# Editing a minibinder against a molybdenum cofactor guanylyltransferase

This site on the Corynebacterium molybdenum cofactor guanylyltransferase poses a problem of mixed chemistry. It is mostly loops, where prolines and a phenylalanine lie among many acidic side chains and a few basic ones. A binder has to cover the nonpolar patches without stranding charged groups away from water. All structures and binding outcomes here come from computation, not measurement.

Target sequence: MSRPRSNSEPTTVSPSAPAPSPGAQPSSSENVFANLGIVVLAGGKSTRMGADKAQVTVDGRRLIDRLWESLPDHCPRVAVAPQKLGVPTVSENPPFGGPVAGIAAGLRELDTEWVAVLAVDAPGSAALLPQLAATIGGADCAVVVNAEGFDEPLCALWRRASLLTAIAQTGERDVPAGALLRAARQVVRVPGTGAERDFDTPAQLSQLGDVELGDVELCDGAEVGDVGLG

Starting binder, 87 residues: QPSSIRRALYEIANQLEKIASSGNWKAAYRYLRSRLAQFEEAGDDSEDSRQLRQFIEDALDWLEEGRSASKIESGAAYLRRKAEEHQ

Predicted complex (target, then binder):
């Protein structure tokens, strides 16, 4: 199975998070979770989904609710979307500034030392948080790498200070999330488990359960001569 | 010079739009990688040359956020916006 790598060399083994105490003391993951805030990107409409992604339900639960309810207890969290979602929600101003602008808006609502960046497109991705927390060590960011060898920048854990520095280098608006990884000094890569998979279509989502689209909205512009030649 | 970069960005965006109509994400990815390699080999250390390569890397980042035709369109739209900014 080939991996489409960007030729980023395998990262040398990153230092693990500092060991807390000798003996049976909690792991470094527990230290991260004690001071973890979570930004959930939940904005945007998808022409392939035919609806606002956050409003799509699987087995009667919205994607935003599935992800939100899977987040670690007691971690501060904020969703980023142009509309209120029934959970704490902010937006970049003006809206539709791209993923880095959304991350920056969410980050302003958090004061934790660690920040996870997740997206509703990948409703199972919170399951990767323990592995990201265990691996980040002294790095700026730990990011999941999928089975095809691509980074998943919206399945990542950051030191807050490092994330602020990366955003300052990239700018906020009209910047893809992968640019943050290039701006970071040290990124460790964590193999995904499949939980990081994003879903862009109702057919893909049906692998999780019964899908209902809710309100349908086409996000594409009108095509001239929209009648196809048959 | 901005007009040279602007022309290159439009050319790449137009090609991505053509590929997006077929939905062939892998073809779009290979095309961008090929163009990036081309400009890395031919480019110099000028700010314009560095910016062009950076914009292509950003377009690849847009494609890598998903594996769908909409991500190809996002990459194309991104490059078109950067071309407009470079008059």
């Amino acid at each position: 199975m080939s991996r489409p790598r960007s030729n980023s060399e395998p990262t040398t083994v990153s230092p693990s998070a500092p060991a807390p105490s000798p003996g049976a003391q909690p792991s470094s993951s527990e230290n991260v979770f004690a001071n973890l805030g979570i930004v959930v990107l939940a904005g945007g409409k998808s022409t392939r989904m035919g609806a606002d992604k956050a409003q799509v339900t699987v087995d009667g639960r919205r994607l935003i609710d599935r992800l939100w309810e899977s987040l670690p207890d007691h971690c501060p969290r904020v969703a980023v979307a142009p509309q209120k979602l029934g959970v704490p929600t902010v937006s970049e101003n003006p809206p539709f500034g791209g993923p880095v602008a959304g991350i920056a808006a969410g980050l302003r609502e958090l004061d934790t030392e660690w920040v996870a960046v997740l997206a509703v497109d990948a409703p199972g991705s919170a399951a990767l948080l323990p592995q990201l927390a265990a691996t980040i060590g002294g790095a700026d960011c730990a990011v999941v790498v999928n089975a095809e060898g691509f980074d998943e920048p919206l399945c990542a854990l950051w030191r807050r200070a490092s994330l602020l520095t990366a955003i300052a280098q990239t700018g906020e608006r009209d910047v893809p999330a992968g640019a943050l990884l290039r701006a970071a000094r040290q990124v460790v890569r964590v193999p995904g488990t499949g939980a990081e998979r994003d879903f862009d279509t109702p057919a893909q989502l049906s692998q999780l359960g019964d899908v209902e689209l809710g309100d349908v909205e086409l996000c594409d512009g009108a095509e001239v001569g929209d009648v196809g030649l048959g | 010079q901005p007009s040279s970069i602007r022309r290159a960005l439009y050319e790449i965006a137009n090609q991505l739009e053509k590929i997006a109509s077929s939905g062939n994400w892998k073809a779009a990815y290979r095309y961008l990688r090929s163009r990036l390699a081309q400009f890395e080999e031919a480019g110099d250390d000028s700010e314009d040359s560095r910016q062009l390569r950076q914009f292509i890397e950003d377009a690849l980042d847009w494609l890598e956020e998903g594996r769908s035709a909409s991500k190809i369109e996002s990459g194309a739209a991104y490059l078109r916006r950067k071309a407009e900014e470079h008059q």

Edits are always to the binder. Each trial is compared with the baseline, the best design so far.

## 1. E65D

E65, in binder helix 3, hydrogen-bonds to the backbone of target A177. Due to E65D, the predicted interaction is greatly reinforced, and this becomes the baseline.

D65 rests against target P176 and A177 and hydrogen-bonds to the backbone of A177 and G178. The shorter carboxylate probably caps the start of this target helix better. The pose also shifts: binder K26 and K71 gain salt bridges to target E148 and D121, respectively, and the binder's S70 backbone hydrogen-bonds to target D200.

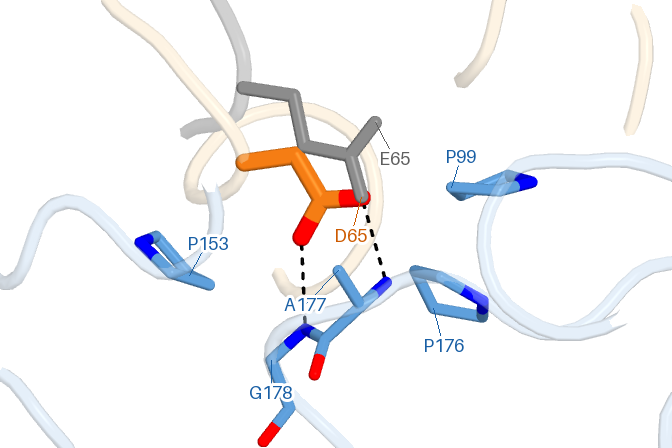
E65D near target P176, A177 and G178, with the old side chain gray, the new one orange and target residues blue. Here and below, any dashes link polar atoms that lie close in one sampled model; the text counts only contacts that most of the models share.

## 2. W62M+R67N

W62, in helix 3, lies against target P99, D174, V175 and P176. R67, in the following loop, touches target F150, hydrogen-bonds to the D151 backbone and pairs with E152. The complex bearing W62M+R67N is predicted to be far looser than the baseline's.

No reliable pose emerges. Losing either the broad ring or the long cation could be responsible.

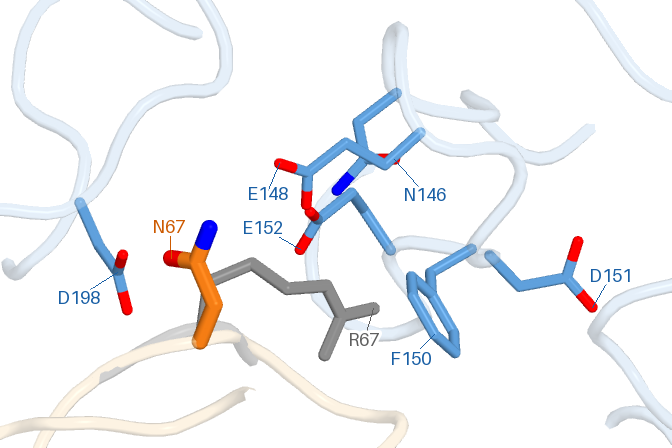
R67N, overlaid on the baseline pose, near target F150, D151 and E152.

## 3. D65T+R67Q

Binder D65 holds the target backbone at A177 and G178, while R67 engages F150, D151 and E152. When D65T+R67Q is introduced, predicted binding declines sharply.

The binder's placement becomes uncertain. Both edits remove a charge that seems well matched to its surroundings, and their effects cannot be separated.

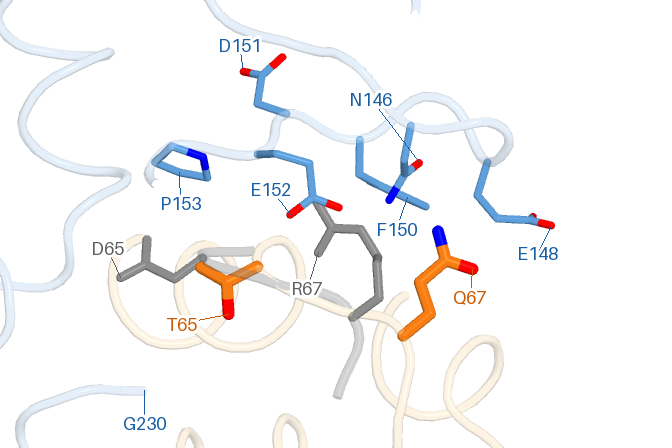
D65T+R67Q, with target F150, D151, E152 and P153.

## 4. S68P+S70L

Loop residue S68 touches and hydrogen-bonds to target D200, which also bonds to the backbone of S70 in helix 4. Should the binder carry S68P+S70L, its predicted affinity will fall steeply.

The model finds no dependable arrangement. Proline removes a hydroxyl and a backbone NH, and leucine brings nonpolar bulk to a charged area; either might be the cause.

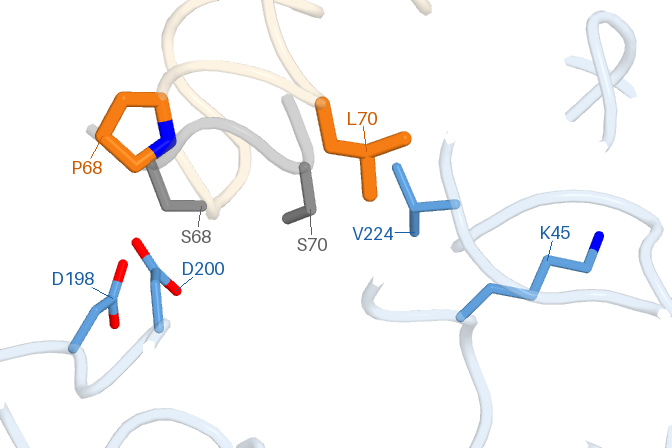
S68P+S70L near target K45, D198 and D200.

## 5. E64K+S70D

E64, in helix 3, only grazes target F150, D151 and P153, and S70 has its backbone bond to target D200. Due to E64K+S70D, the modelled interaction is reinforced, and both edits carry forward.

K64 leans on target F150. D70 forms a salt bridge with target K53, although the like charges of D121 and D200 are close. The gain may reflect that bridge, the removal of an acid near target D151, or both.

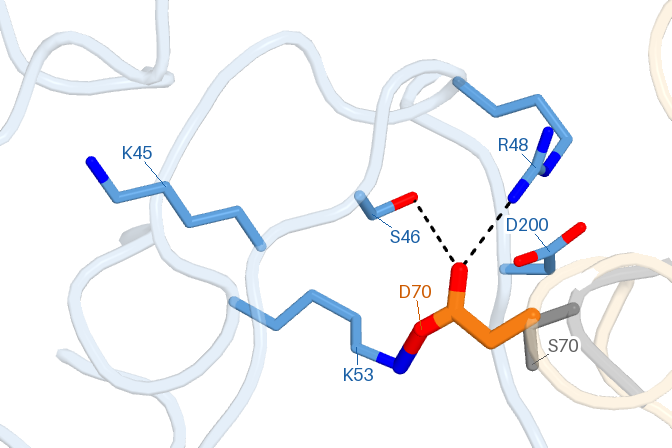
S70D among target R48, K53 and D200.

## 6. D61V

D61, in helix 3, touches target P176 and forms a salt bridge with R182. The complex bearing D61V is predicted to be tighter, and it becomes the baseline.

V61 gives up the bridge and sits against target P176 and G178. Covering this small nonpolar patch is apparently worth more than the ion pair.

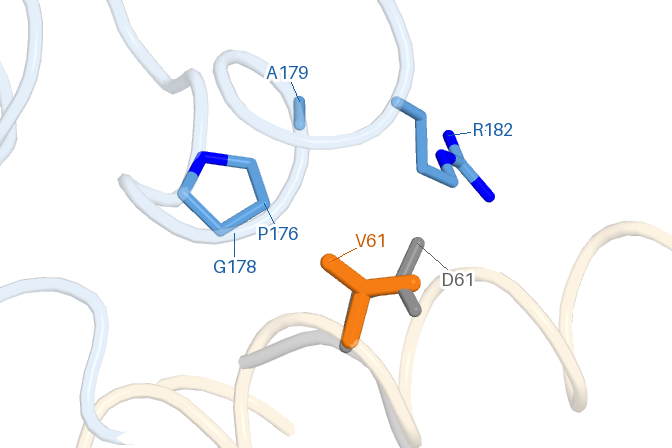
D61V beside target P176, G178 and R182.

## 7. S21N+W25F

S21, in helix 1, has no lasting target contact, while W25, in helix 2, rests on target F150. When S21N+W25F is introduced, computed binding declines steeply.

The pose is no longer trustworthy. A smaller ring may cover F150 less well, but the asparagine could also contribute.

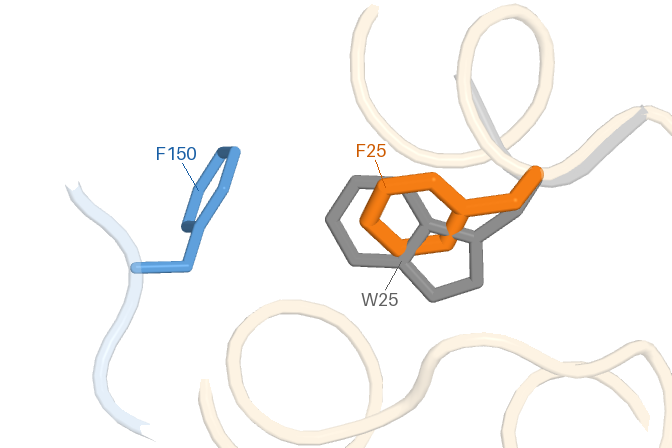
W25F, overlaid on the baseline pose, beside target F150.

## 8. W62F

Binder W62 spans target P99, D174, V175 and P176. Should the binder carry W62F, its expected affinity will drop sharply.

No credible pose remains. This single edit shows that the model needs more than just an aromatic ring here. The larger indole probably reaches across a patch that phenylalanine cannot fill.

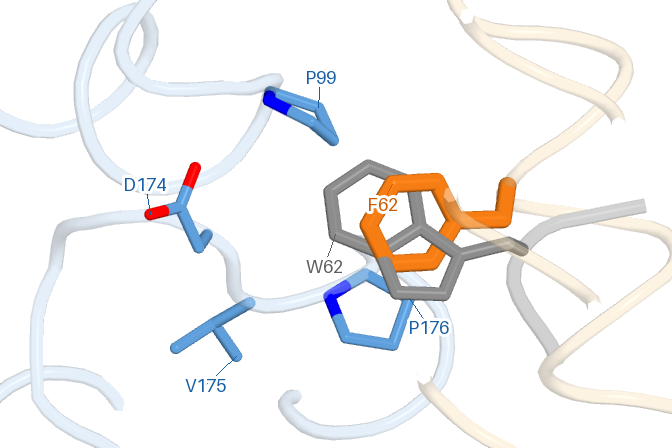
W62F near target P99, D174, V175 and P176.

## 9. E57Q

E57, in helix 3, paired with target R182 in the starting design but has no persistent contact in the baseline. Due to E57Q, the predicted interaction is severely undermined.

The binder has no well-defined placement. The baseline's contacts do not explain this, though longer-range attraction to R182 is a possibility.

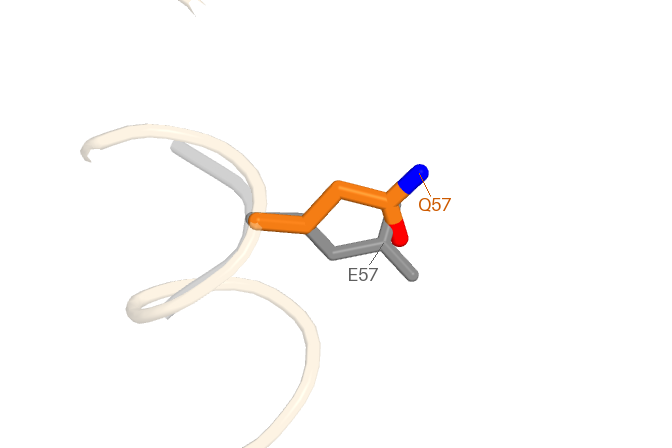
E57Q, overlaid on the baseline pose, with no target residue close enough to draw.

## 10. S21A+K64G

Binder S21 makes no steady contact, and K64 lies against target F150. The complex bearing S21A+K64G is predicted to be tighter, so both edits join the baseline.

A21 just brushes target R48, and G64 lightly meets D151 and P153. These faint contacts hardly explain the gain, and neither edit can take sole credit. The lysine's contact with F150 appears dispensable.

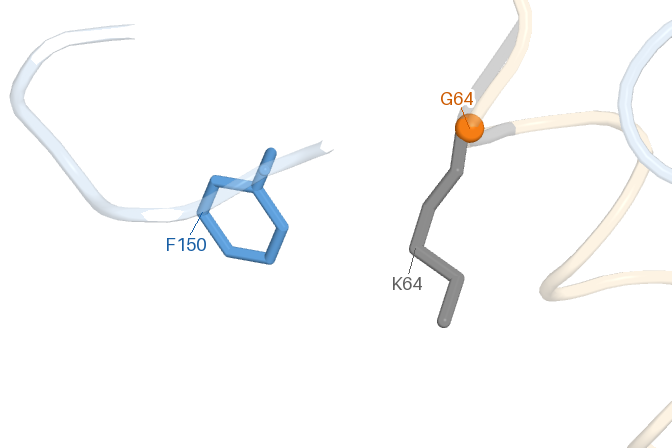
K64G beside target F150.

## 11. W25Y+Q54W

Binder W25 covers target F150, while Q54, in helix 3, has no regular partner on the target. When W25Y+Q54W is introduced, modelled binding declines greatly.

The pose cannot be assigned with confidence. As in trial 7, a smaller ring at position 25 accompanies a large loss, but the added bulk at 54 may also matter.

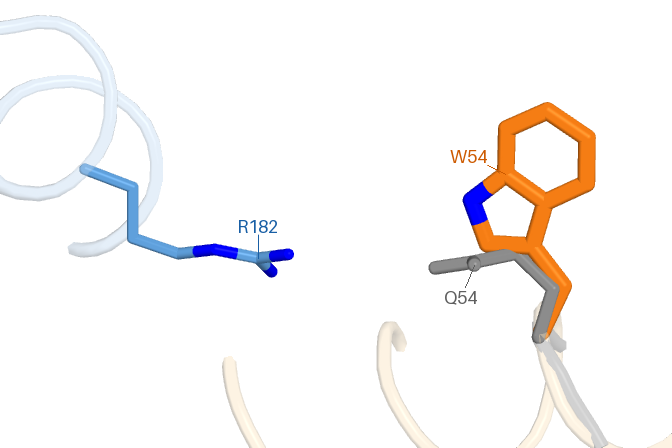
Q54W, overlaid on the baseline pose, near target R182.

## 12. V61D

Binder V61 now touches target P176, G178 and R182. Should the binder carry V61D, its predicted affinity will fall steeply.

D61 keeps the P176 contact and restores the R182 salt bridge, but no longer covers G178. In agreement with trial 6, the bridge seems not to repay the cost of placing a charge on this patch.

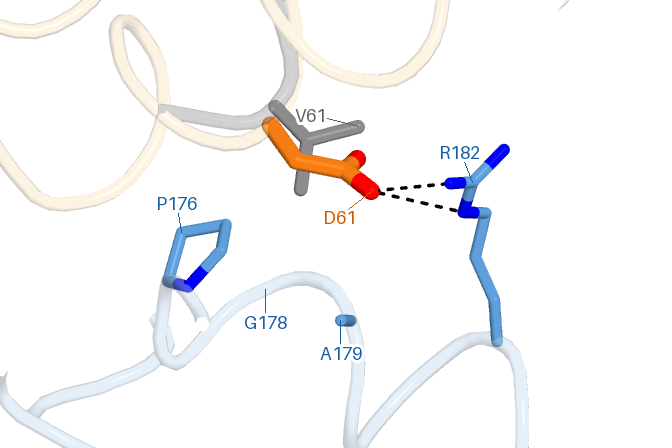
V61D beside target P176, G178 and R182.

## 13. E57Q+V61D

Binder E57 has no stable contact, and V61 sits against target P176, G178 and R182. Due to E57Q+V61D, the computed interaction is badly undermined.

Q57 gains no partner, and D61 again touches P176 and pairs with R182. V61D alone produces a large loss, so this says little more about position 57.

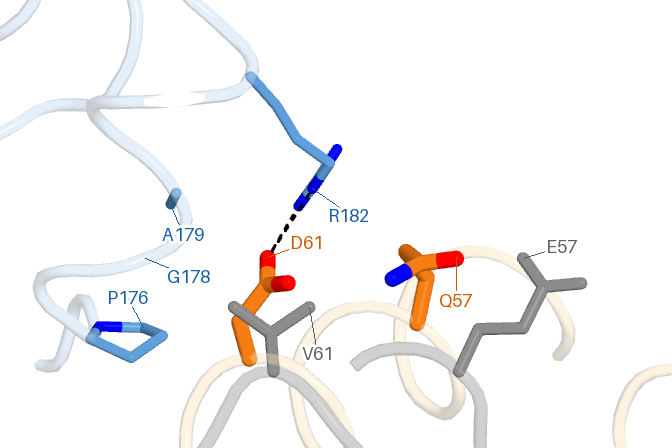
E57Q+V61D, with target P176, G178 and R182.

## 14. A21W

Binder A21 only skims target R48. The complex bearing A21W is predicted to be looser than the baseline's.

W21 makes the same marginal contact. The ring seems to add bulk without useful packing, though the contacts reveal no clear cause for the loss.

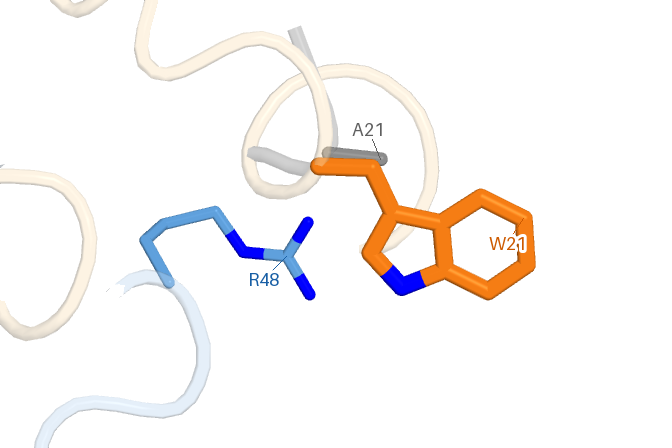
A21W near target R48.

## 15. Y78F

Y78, in helix 4, touched target D174 at the start but has no lasting contact now. When Y78F is introduced, predicted binding holds about steady, and the edit is not kept.

F78 also stays clear of the target, so the hydroxyl probably contributes little in this pose.

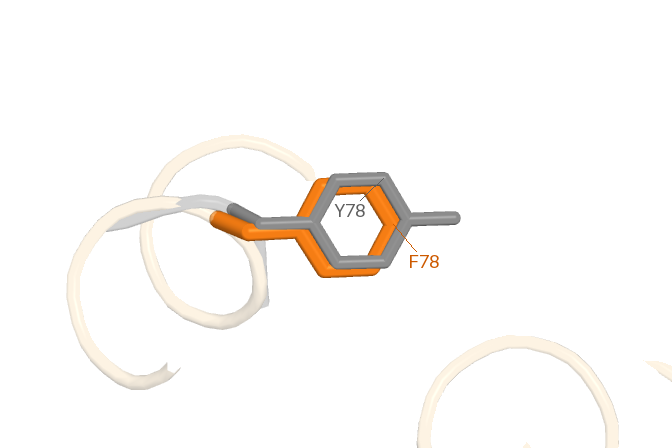
Y78F, with no target residue close enough to draw.

## 16. N24T+Q51L

Neither loop residue N24 nor Q51, in helix 3, consistently touches the target. Should the binder carry N24T+Q51L, its expected affinity will stay about the same, so the baseline stands.

T24 and L51 likewise make no steady contact, which probably explains the indifference.

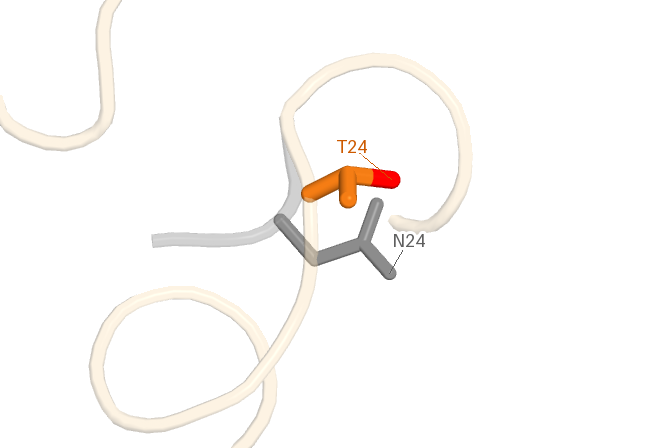
N24T, with no target residue close enough to draw.

## What this target wants

The best design comes from trial 10 and carries S21A+D61V+E64G+E65D+S70D. It is predicted to bind far better than the start, with a confidently modelled interface.

Final binder: QPSSIRRALYEIANQLEKIAASGNWKAAYRYLRSRLAQFEEAGDDSEDSRQLRQFIEDALVWLGDGRSADKIESGAAYLRRKAEEHQ

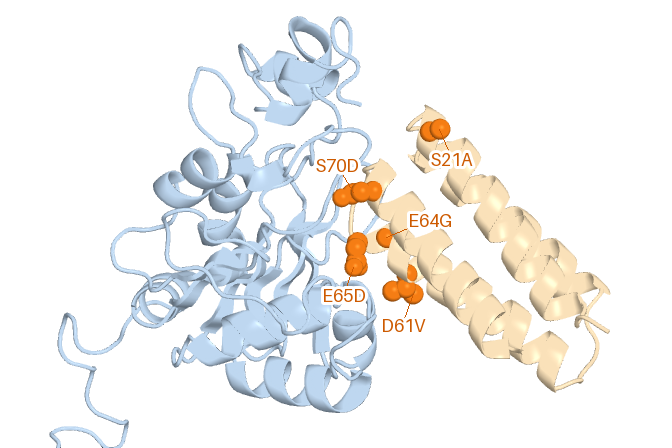
The final complex, with the target pale blue, the binder pale orange and side chains that differ from the start as orange spheres.

The predictions favor a helix 3 fitted around target P176. Single edits support a small nonpolar valine at binder position 61, a broad tryptophan at 62 and a short aspartate at 65 that bonds to the backbone of target A177 and G178.

Binder W25, Y29 and R67 gather around target F150, with R67 also pairing with E152. The binder backbone from 67 to 69 hydrogen-bonds to target D198 and D200. Salt bridges complete the interface, joining binder K26, D70, K71 and E73 to target E148, K53, D121 and R48, respectively. Small residues are favored at binder positions 21 and 64, though they were introduced together.

The predictions argue against aspartate at 61, phenylalanine at 62, tryptophan at 21 and, for unclear reasons, glutamine at 57. Replacing W25, R67 or S68 looks risky, but that evidence comes only from paired edits. Positions 24, 51 and 78 tolerate the substitutions tried, with no predicted gain.